# Mutating a nanobody against an AbiEi antitoxin domain protein

The target was an AbiEi antitoxin C-terminal domain-containing protein from the Microgenomates group, possibly a single domain of it.

Target sequence: MENDLILQLYKKPETVFSIHEISQIFPSISLESLRDRLYYFTKAGKIKHPHHGIYTKETYSPLELANKIYTPSYISLETVLSLGGMVFQHYERIFAVSYLTRSITVEEAKIQYRRIRKDILTNMEGIEPKTGHFIASLERAFLDAVYIYKNYHFDNLSVLNWEKTHEIMEIYKSAILEKRVDWYYKQFKEDYNEH

Starting nanobody (VHH): QVQLVESGGALVQPGGSLRLSCAASGFTSSISSMRWYRQAPGKEREWVAGILTKNGYTSYEDSVKGRFTISRDDARNTVYLQMNSLKPEDTAVYYCAAASAEELDTDGLGFYWGQGTQVTVSS

Predicted starting complex, target first:
């Protein structure tokens, strides 16, 4: 029974699990009994317990960690912007969007959450499901940044798909966002015309 | 498999020049940008310059604009940083990095780093 729980978790491609997810995998085990077993396995070094209600394999993805600590959430902002080449600054911090603004550190993972309006947060337009987490497309991350930060400097606007950006923008229902995006679009057109 | 190797770091007088090189190997066609970062002792790593693979677009941190030039030699799969008018505050370990948006997965953050090369500008 105990070895079966650990074997089942390690067979999954995910590396980070909430207590609620584990309880759904093993519905016949009471939550009280499950907590006792997870405590035992943690002490035995078979899993890690780096945060309240969060259990992990020995090696785990910090992106999954960010997605599981506060839910709903998705990876966005500077994490996506930097990887996609809109911002060249490197951040060790992982940036996510959720229902609250908070900075946390869990082991070596530094995570910054930024609050966004609930109807935007729960809309999956431009959000990609991955193994164990959700991540914004470059266009969705751009819109999140413009919406949340208001005035933000991007190093390179030419990597955006502007048609897709305008399509996703509609979920925000924000005339102010539309004006900001139009300003960036005009900057992009001016830069392109110089070449 | 993927490898970035920097070279060209040295001790230089203020006002001098250096050219850093970063040779890339083991990459397929998935790199979106090549970048230079630097880290001074006790400070966080900071971006210096970047170049997009697709269109050659370059960008620079404000304090190095007009002094540093990033370039790429596709035939040699090498990225360069020409550093002119060097100042003591440019003293740092310089890192080459490659970013790939297509390589983002559950275990990776999509960045690949070289080992670094030391640049020292003595006053």
């Amino acid at each position: 029974m105990e070895n079966d729980l650990i074997l089942q978790l390690y067979k999954k491609p995910e590396t980070v699990f909430s207590i609620h997810e584990i309880s759904q995998i093993f519905p016949s085990i009471s939550l009280e009994s499950l907590r006792d077993r997870l405590y035992y396995f943690t002490k035995a070094g078979k899993i890690k317990h780096p945060h309240h209600g969060i259990y992990t394999k020995e090696t785990y993805s910090p992106l999954e960690l960010a997605n599981k600590i506060y839910t709903p959430s998705y990876i966005s902002l500077e994490t996506v912007l930097s990887l996609g080449g809109m911002v060249f600054q490197h951040y060790e911090r992982i940036f996510a969007v959720s229902y609250l603004t908070r900075s946390i550190t869990v082991e070596e993972a530094k995570i910054q959450y930024r609050r966004i309006r609930k109807d935007i947060l729960t809309n999956m337009e431009g959000i990609e499901p991955k193994t164990g987490h959700f991540i914004a497309s470059l266009e969705r991350a751009f819109l999140d940044a413009v919406y949340i930060y208001k005035n933000y400097h991007f190093d390179n606007l030419s990597v955006l798909n502007w048609e897709k950006t305008h399509e996703i923008m509609e979920i925000y229902k924000s005339a102010i966002l539309e004006k900001r995006v139009d300003w960036y679009y005009k900057q992009f057109k001016e830069d392109y015309n110089e070449h | 498999q993927v490898q970035l190797v920097e070279s060209g770091g040295a001790l230089v007088q203020p006002g001098g020049s250096l050219r850093l090189s970063c040779a890339a190997s083991g990459f397929t066609s998935s790199i979106s940008s090549m970048r230079w970062y630097r880290q001074a002792p006790g400070k966080e790593r900071e971006w210096v310059a970047g170049i997009l693979t697709k269109n050659g677009y370059t960008s620079y941190e404000d304090s190095v604009k007009g002094r540093f030039t990033i370039s790429r030699d596709d035939a040699r799969n090498t990225v360069y940083l020409q550093m002119n008018s060097l100042k003591p505050e440019d003293t740092a370990v310089y890192y080459c990095a490659a970013a790939s948006a297509e390589e983002l997965d559950t275990d990776g953050l999509g960045f690949y780093w070289g080992q670094g090369t030391q640049v020292t500008v003595s006053s």

The site on the target combined helical residues, including L63, S82 and L83, with strand residues H133 and I135 and loops around F88 and N156. Numbering runs sequentially along each chain and follows no antibody scheme. All structures and binding effects here were predicted, and none was measured experimentally.

## 1. S32->D

Binder S32, in CDR1, only grazed target L83. The S32->D mutation was predicted to be beneficial and was kept. The aspartate had no lasting contact with the target, so the contacts did not explain the gain.

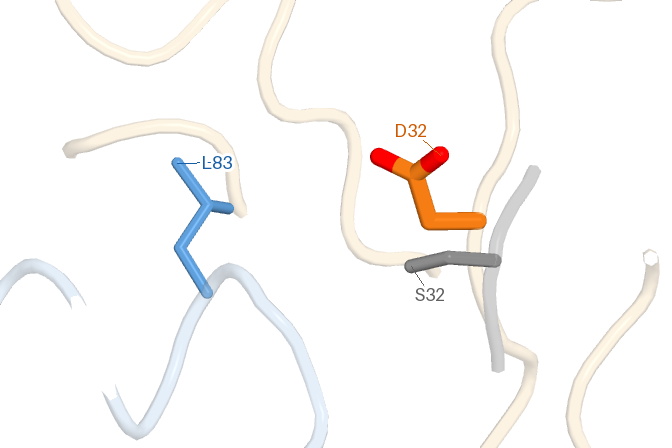
S32->D near target L83, with the old side chain gray, the new one orange and the target blue. Throughout, dashed lines are the polar contacts of just the one model drawn; the description keeps to bonds found in a majority of the models.

## 2. L52->V and Y57->F

In CDR2, L52 rested against target F88, and Y57 against target N156. With both mutations applied, predicted binding was enhanced, and the pair was carried forward. V52 still met target F88, while F57 lay against target F88, D155 and N156. Losing the hydroxyl may have let the ring settle more closely, but neither mutation could be credited separately.

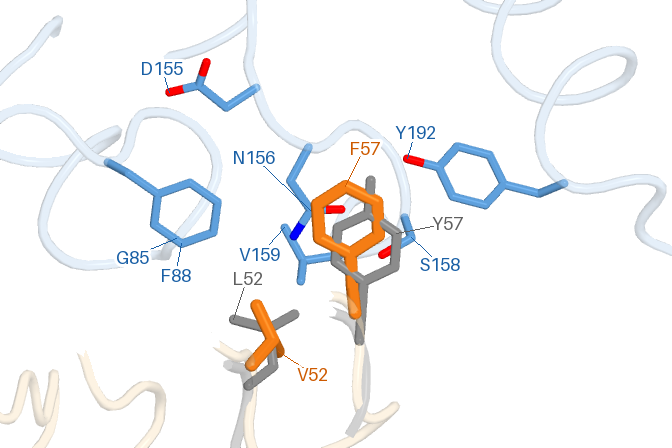
L52->V and Y57->F among target residues including F88, D155 and N156.

## 3. R35->W

R35, in CDR1, hydrogen-bonded to the backbone of target S82 and F88 and leaned on F88. Judged against the best design so far, R35->W greatly diminished predicted binding and was dropped. The mutant could not be placed reliably on the target. A rigid indole probably could not reproduce arginine's reach and its spread of hydrogen-bond donors.

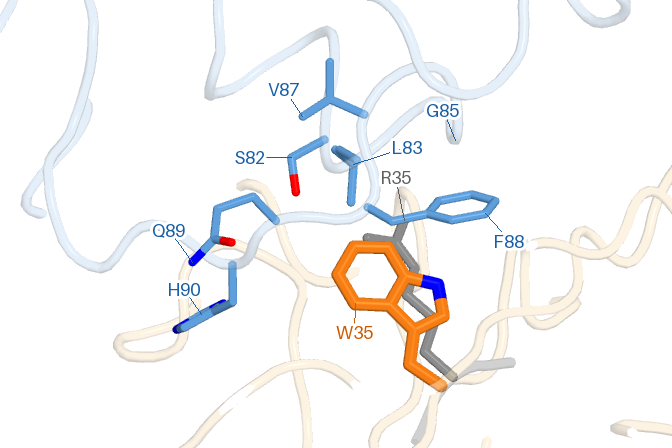
R35->W beside target S82, F88 and H90.

## 4. R35->H

Histidine replaced the same binder arginine, the partner of target S82 and F88. The computed verdict on R35->H was strongly detrimental, so arginine stayed. No trustworthy binding arrangement emerged. Histidine can donate hydrogen bonds, but it is shorter and mostly neutral, and it likely could not bridge those backbone groups.

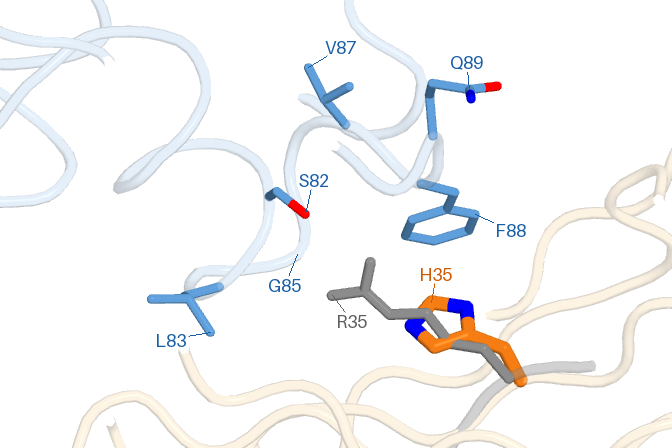
R35->H beside target S82, V87 and F88.

## 5. L104->K

L104, in CDR3, sat against a hydrophobic patch formed by target L63, L83 and I135. With L104->K applied, expected binding was roughly maintained, and the best design so far stood. Lysine made no persistent contact, binder R35 lost its bond to target F88, and binder F111 left target H90. Why these losses cost so little was unclear.

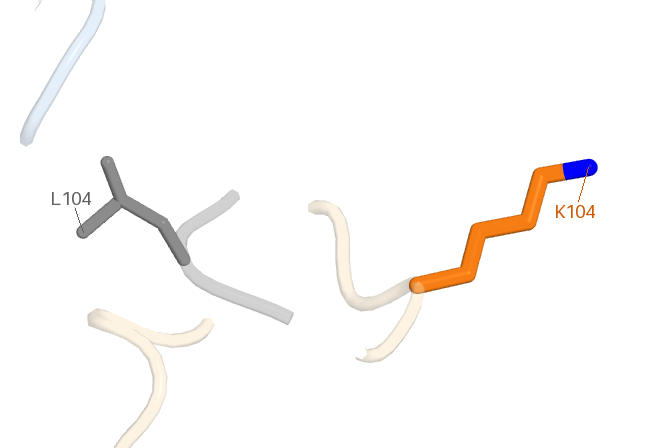
L104->K, with the old binder overlaid on the new pose and no target residue near enough to draw.

## 6. R35->G

This mutation removed the binder side chain that bonded to the backbone of target S82 and F88. Relative to the best design so far, R35->G gave far weaker modelled binding and was discarded. Its placement was again uncertain. Since large, medium and absent side chains all fared badly, arginine's particular length and bonding seemed to be what mattered.

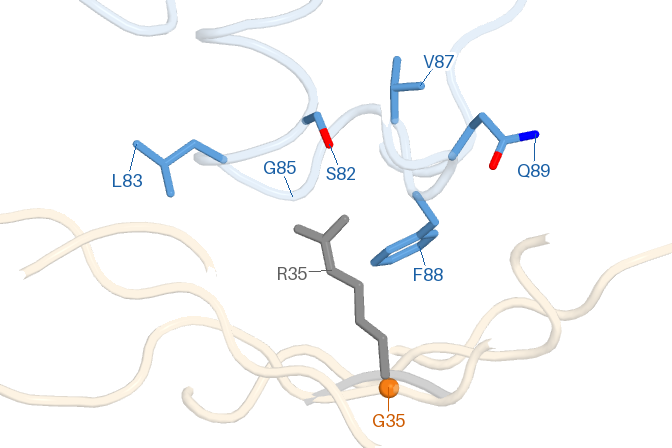
R35->G, overlaid on the earlier design's pose, near target S82 and F88.

## 7. G110->N

G110, in CDR3, brushed target L83. G110->N was evaluated as detrimental to predicted binding and was not kept. Asparagine found no stable partner, and the binder shifted: its A101 lost target L83, and its L104 lost target L63 and L83. Glycine may have allowed a loop shape that positioned these neighbours.

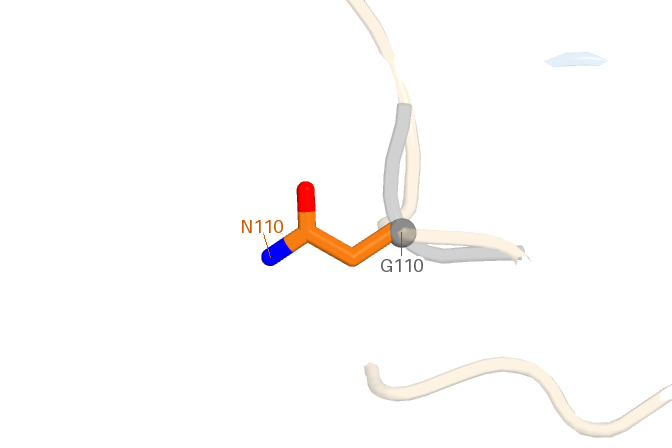
G110->N, with the old binder overlaid on the new pose and no target residue in drawing range.

## 8. L104->S

Serine replaced binder L104, which touched target L63, L83 and I135. With L104->S in place, computed binding was reduced, so leucine remained. Serine held no consistent contact. Lysine had lost the same contacts without a clear penalty, so that loss alone was not the explanation; perhaps lysine's longer aliphatic chain better preserved the loop.

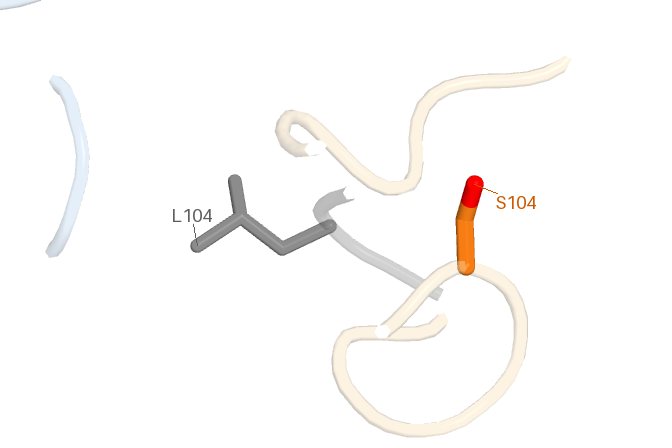
L104->S, with the old binder superimposed on the new pose and no target residue close enough to show.

## 9. F57->L

F57, in CDR2, lay against target F88, D155 and N156. Compared with the best design so far, F57->L diminished predicted binding and was set aside. Leucine reached only target N156, suggesting that a broad, flat ring was better at spanning the target loops.

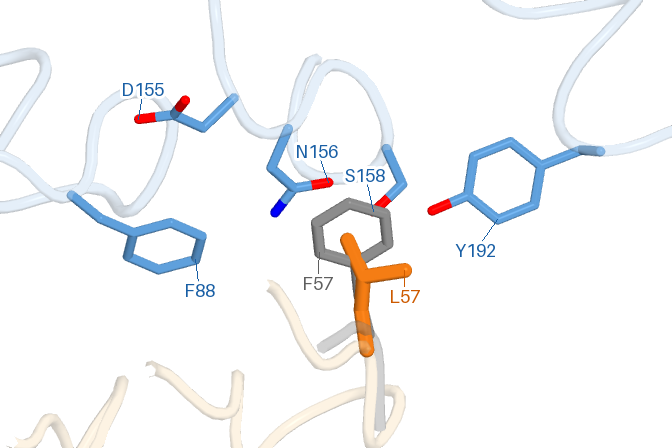
F57->L near target F88, D155 and N156.

## 10. L109->N

L109, in CDR3, nestled against target L63 and I94. The prediction for L109->N was unfavourable, and leucine was retained. Asparagine merely skimmed target L83, while binder L104 lost target I135. A polar amide, which is costly to strip of water, probably suited this greasy surface poorly.

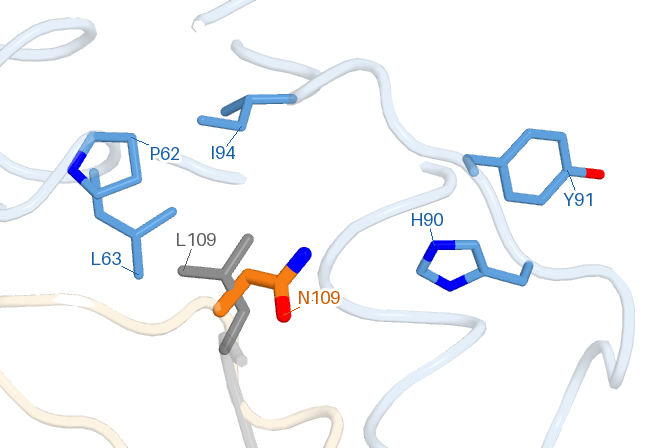
L109->N near target P62, L63 and I94.

## 11. E103->L

E103, in CDR3, had no regular partner on the target. With E103->L applied, modelled binding was enhanced, and this mutant became the best design so far. Leucine had no regular partner either. An indirect effect of charge or loop shape was possible, but the contacts offered no explanation.

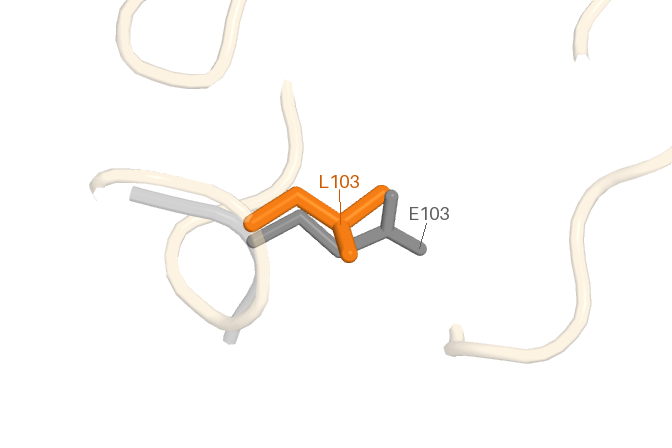
E103->L, with no target residue near enough to draw.

## 12. D105->G

D105, in CDR3, lightly touched target L63 and H133. D105->G was computed to be detrimental and was dropped. Glycine did not engage the target, and neighbouring binder L104 came away from target L63 and L83. Added backbone flexibility may have loosened this stretch of the loop.

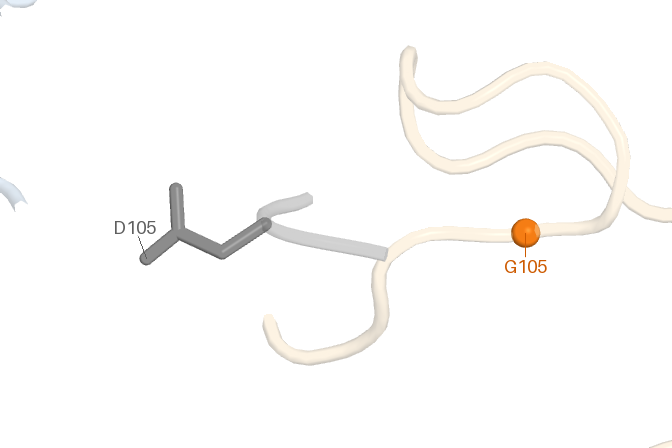
D105->G, with the old binder overlaid on the new pose and no target residue within drawing distance.

## 13. L104->Y

In the best design so far, L104 contacted target L63 and L83. Judged against that design, L104->Y lowered expected binding and was not adopted. Tyrosine met both residues and target I135 as well, so the contacts did not account for the decline. Its bulk or hydroxyl may have fitted the patch less comfortably.

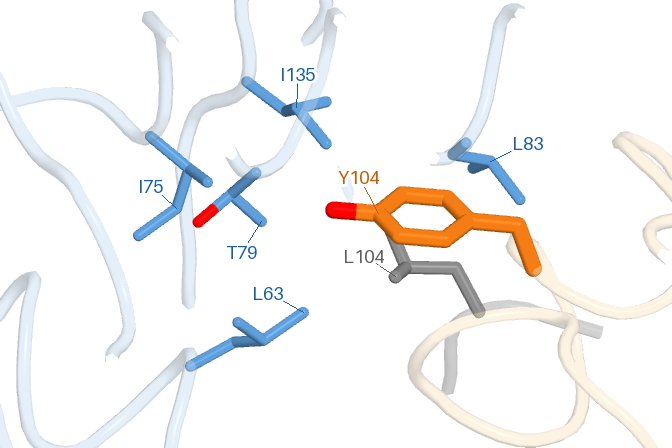
L104->Y among target L63, L83 and I135.

## 14. A101->L

A101, in CDR3, rested on target L83. The predicted verdict on A101->L was strongly beneficial, and it was carried forward. Leucine kept target L83 and extended to V80. Binder R35 gained a hydrogen bond to target S82, binder A99 met target L83, and binder L104 reached target T79. The larger hydrophobic side chain likely filled spare room along the helix and helped seat its neighbours.

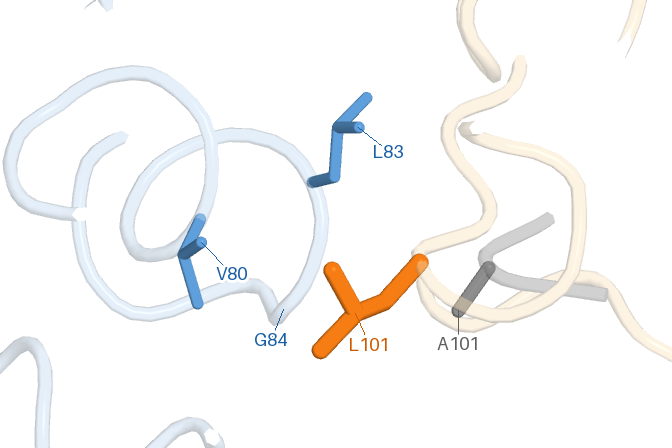
A101->L beside target V80, L83 and G84.

## 15. V52->W and G110->N

Binder V52 made glancing contact with target G85, F88, N156 and V159, as binder G110 did with target L83. With both mutations applied, predicted binding was sharply reduced, and neither was kept.

W52 pressed against target G84, G85, F88, N156 and V159 and hydrogen-bonded to the G85 backbone, while N110 only grazed target L83. However, binder R35 lost a hydrogen bond to target S82, binder D105 lost its bond to target H133, and binder L109 left target L63. Tryptophan may have wedged the interface out of alignment, but G110->N had already been unfavourable alone, so the blame could not be apportioned.

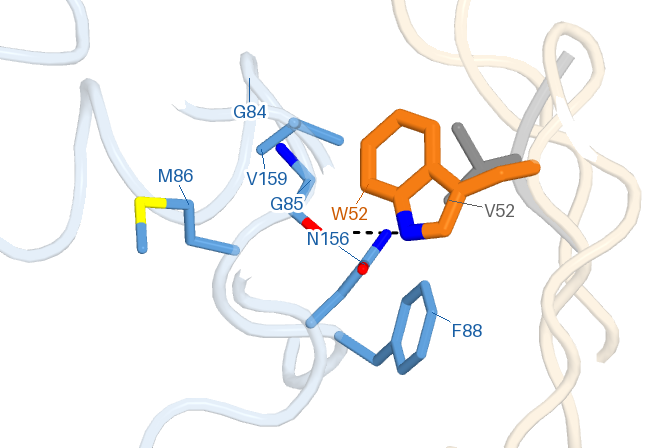
V52->W among target G84, G85, F88, N156 and V159.

## 16. F111->D

F111, in CDR3, lay against target L83 and H90. Set against the best design so far, F111->D diminished computed binding and was rejected. Aspartate scarcely reached either residue, and binder R35 lost its bond to the target F88 backbone, although binder D105 gained contact with target H133. A short, charged side chain probably could not replace the ring's nonpolar surface.

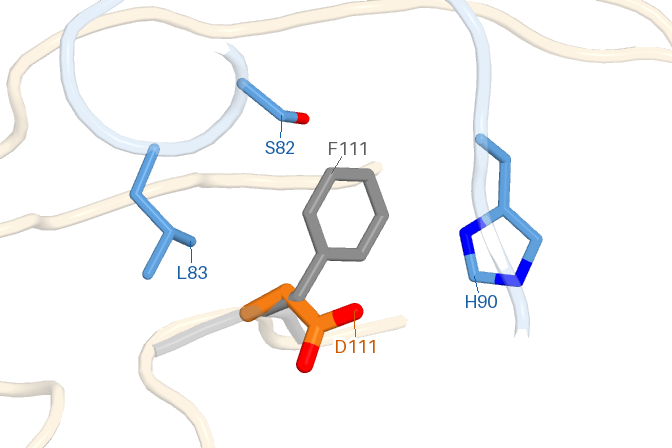
F111->D near target S82, L83 and H90.

## The resulting design

The best design overall carried S32->D, L52->V, Y57->F, A101->L and E103->L. It was predicted to bind far better than the starting nanobody, with a confidently modelled interface.

Final sequence: QVQLVESGGALVQPGGSLRLSCAASGFTSSIDSMRWYRQAPGKEREWVAGIVTKNGFTSYEDSVKGRFTISRDDARNTVYLQMNSLKPEDTAVYYCAAASLELLDTDGLGFYWGQGTQVTVSS

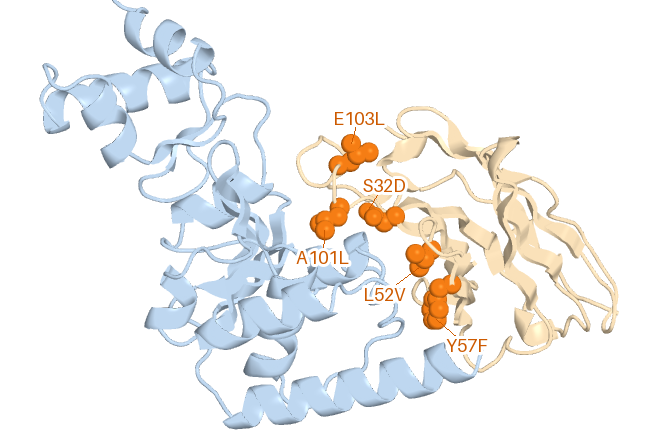
The final complex, with the target pale blue, the binder pale orange and side chains that differ from the start as orange spheres.

## What this target wants from a binder

The predictions favoured arginine at binder position 35, bonding to the backbone of target S82 and F88. Framework residues Y37, W47 and W113 also contacted the target's F88–H90 loop, though they were never varied.

Around target L63, V80 and L83, they favoured hydrophobic CDR3 side chains: leucine at 101 and 109, and phenylalanine at 111. Position 104 did better with leucine than with serine or tyrosine, yet tolerated lysine. In CDR2, the preferred pairing was a compact V52 with an aromatic F57 near target N156. Binder D32 and L103 helped for reasons the contacts did not reveal.

The predictions argued against replacing binder R35, making 109 or 111 polar, or combining W52 with N110. They also favoured keeping D105 and G110, which appeared to hold the hydrophobic residues of CDR3 against the target.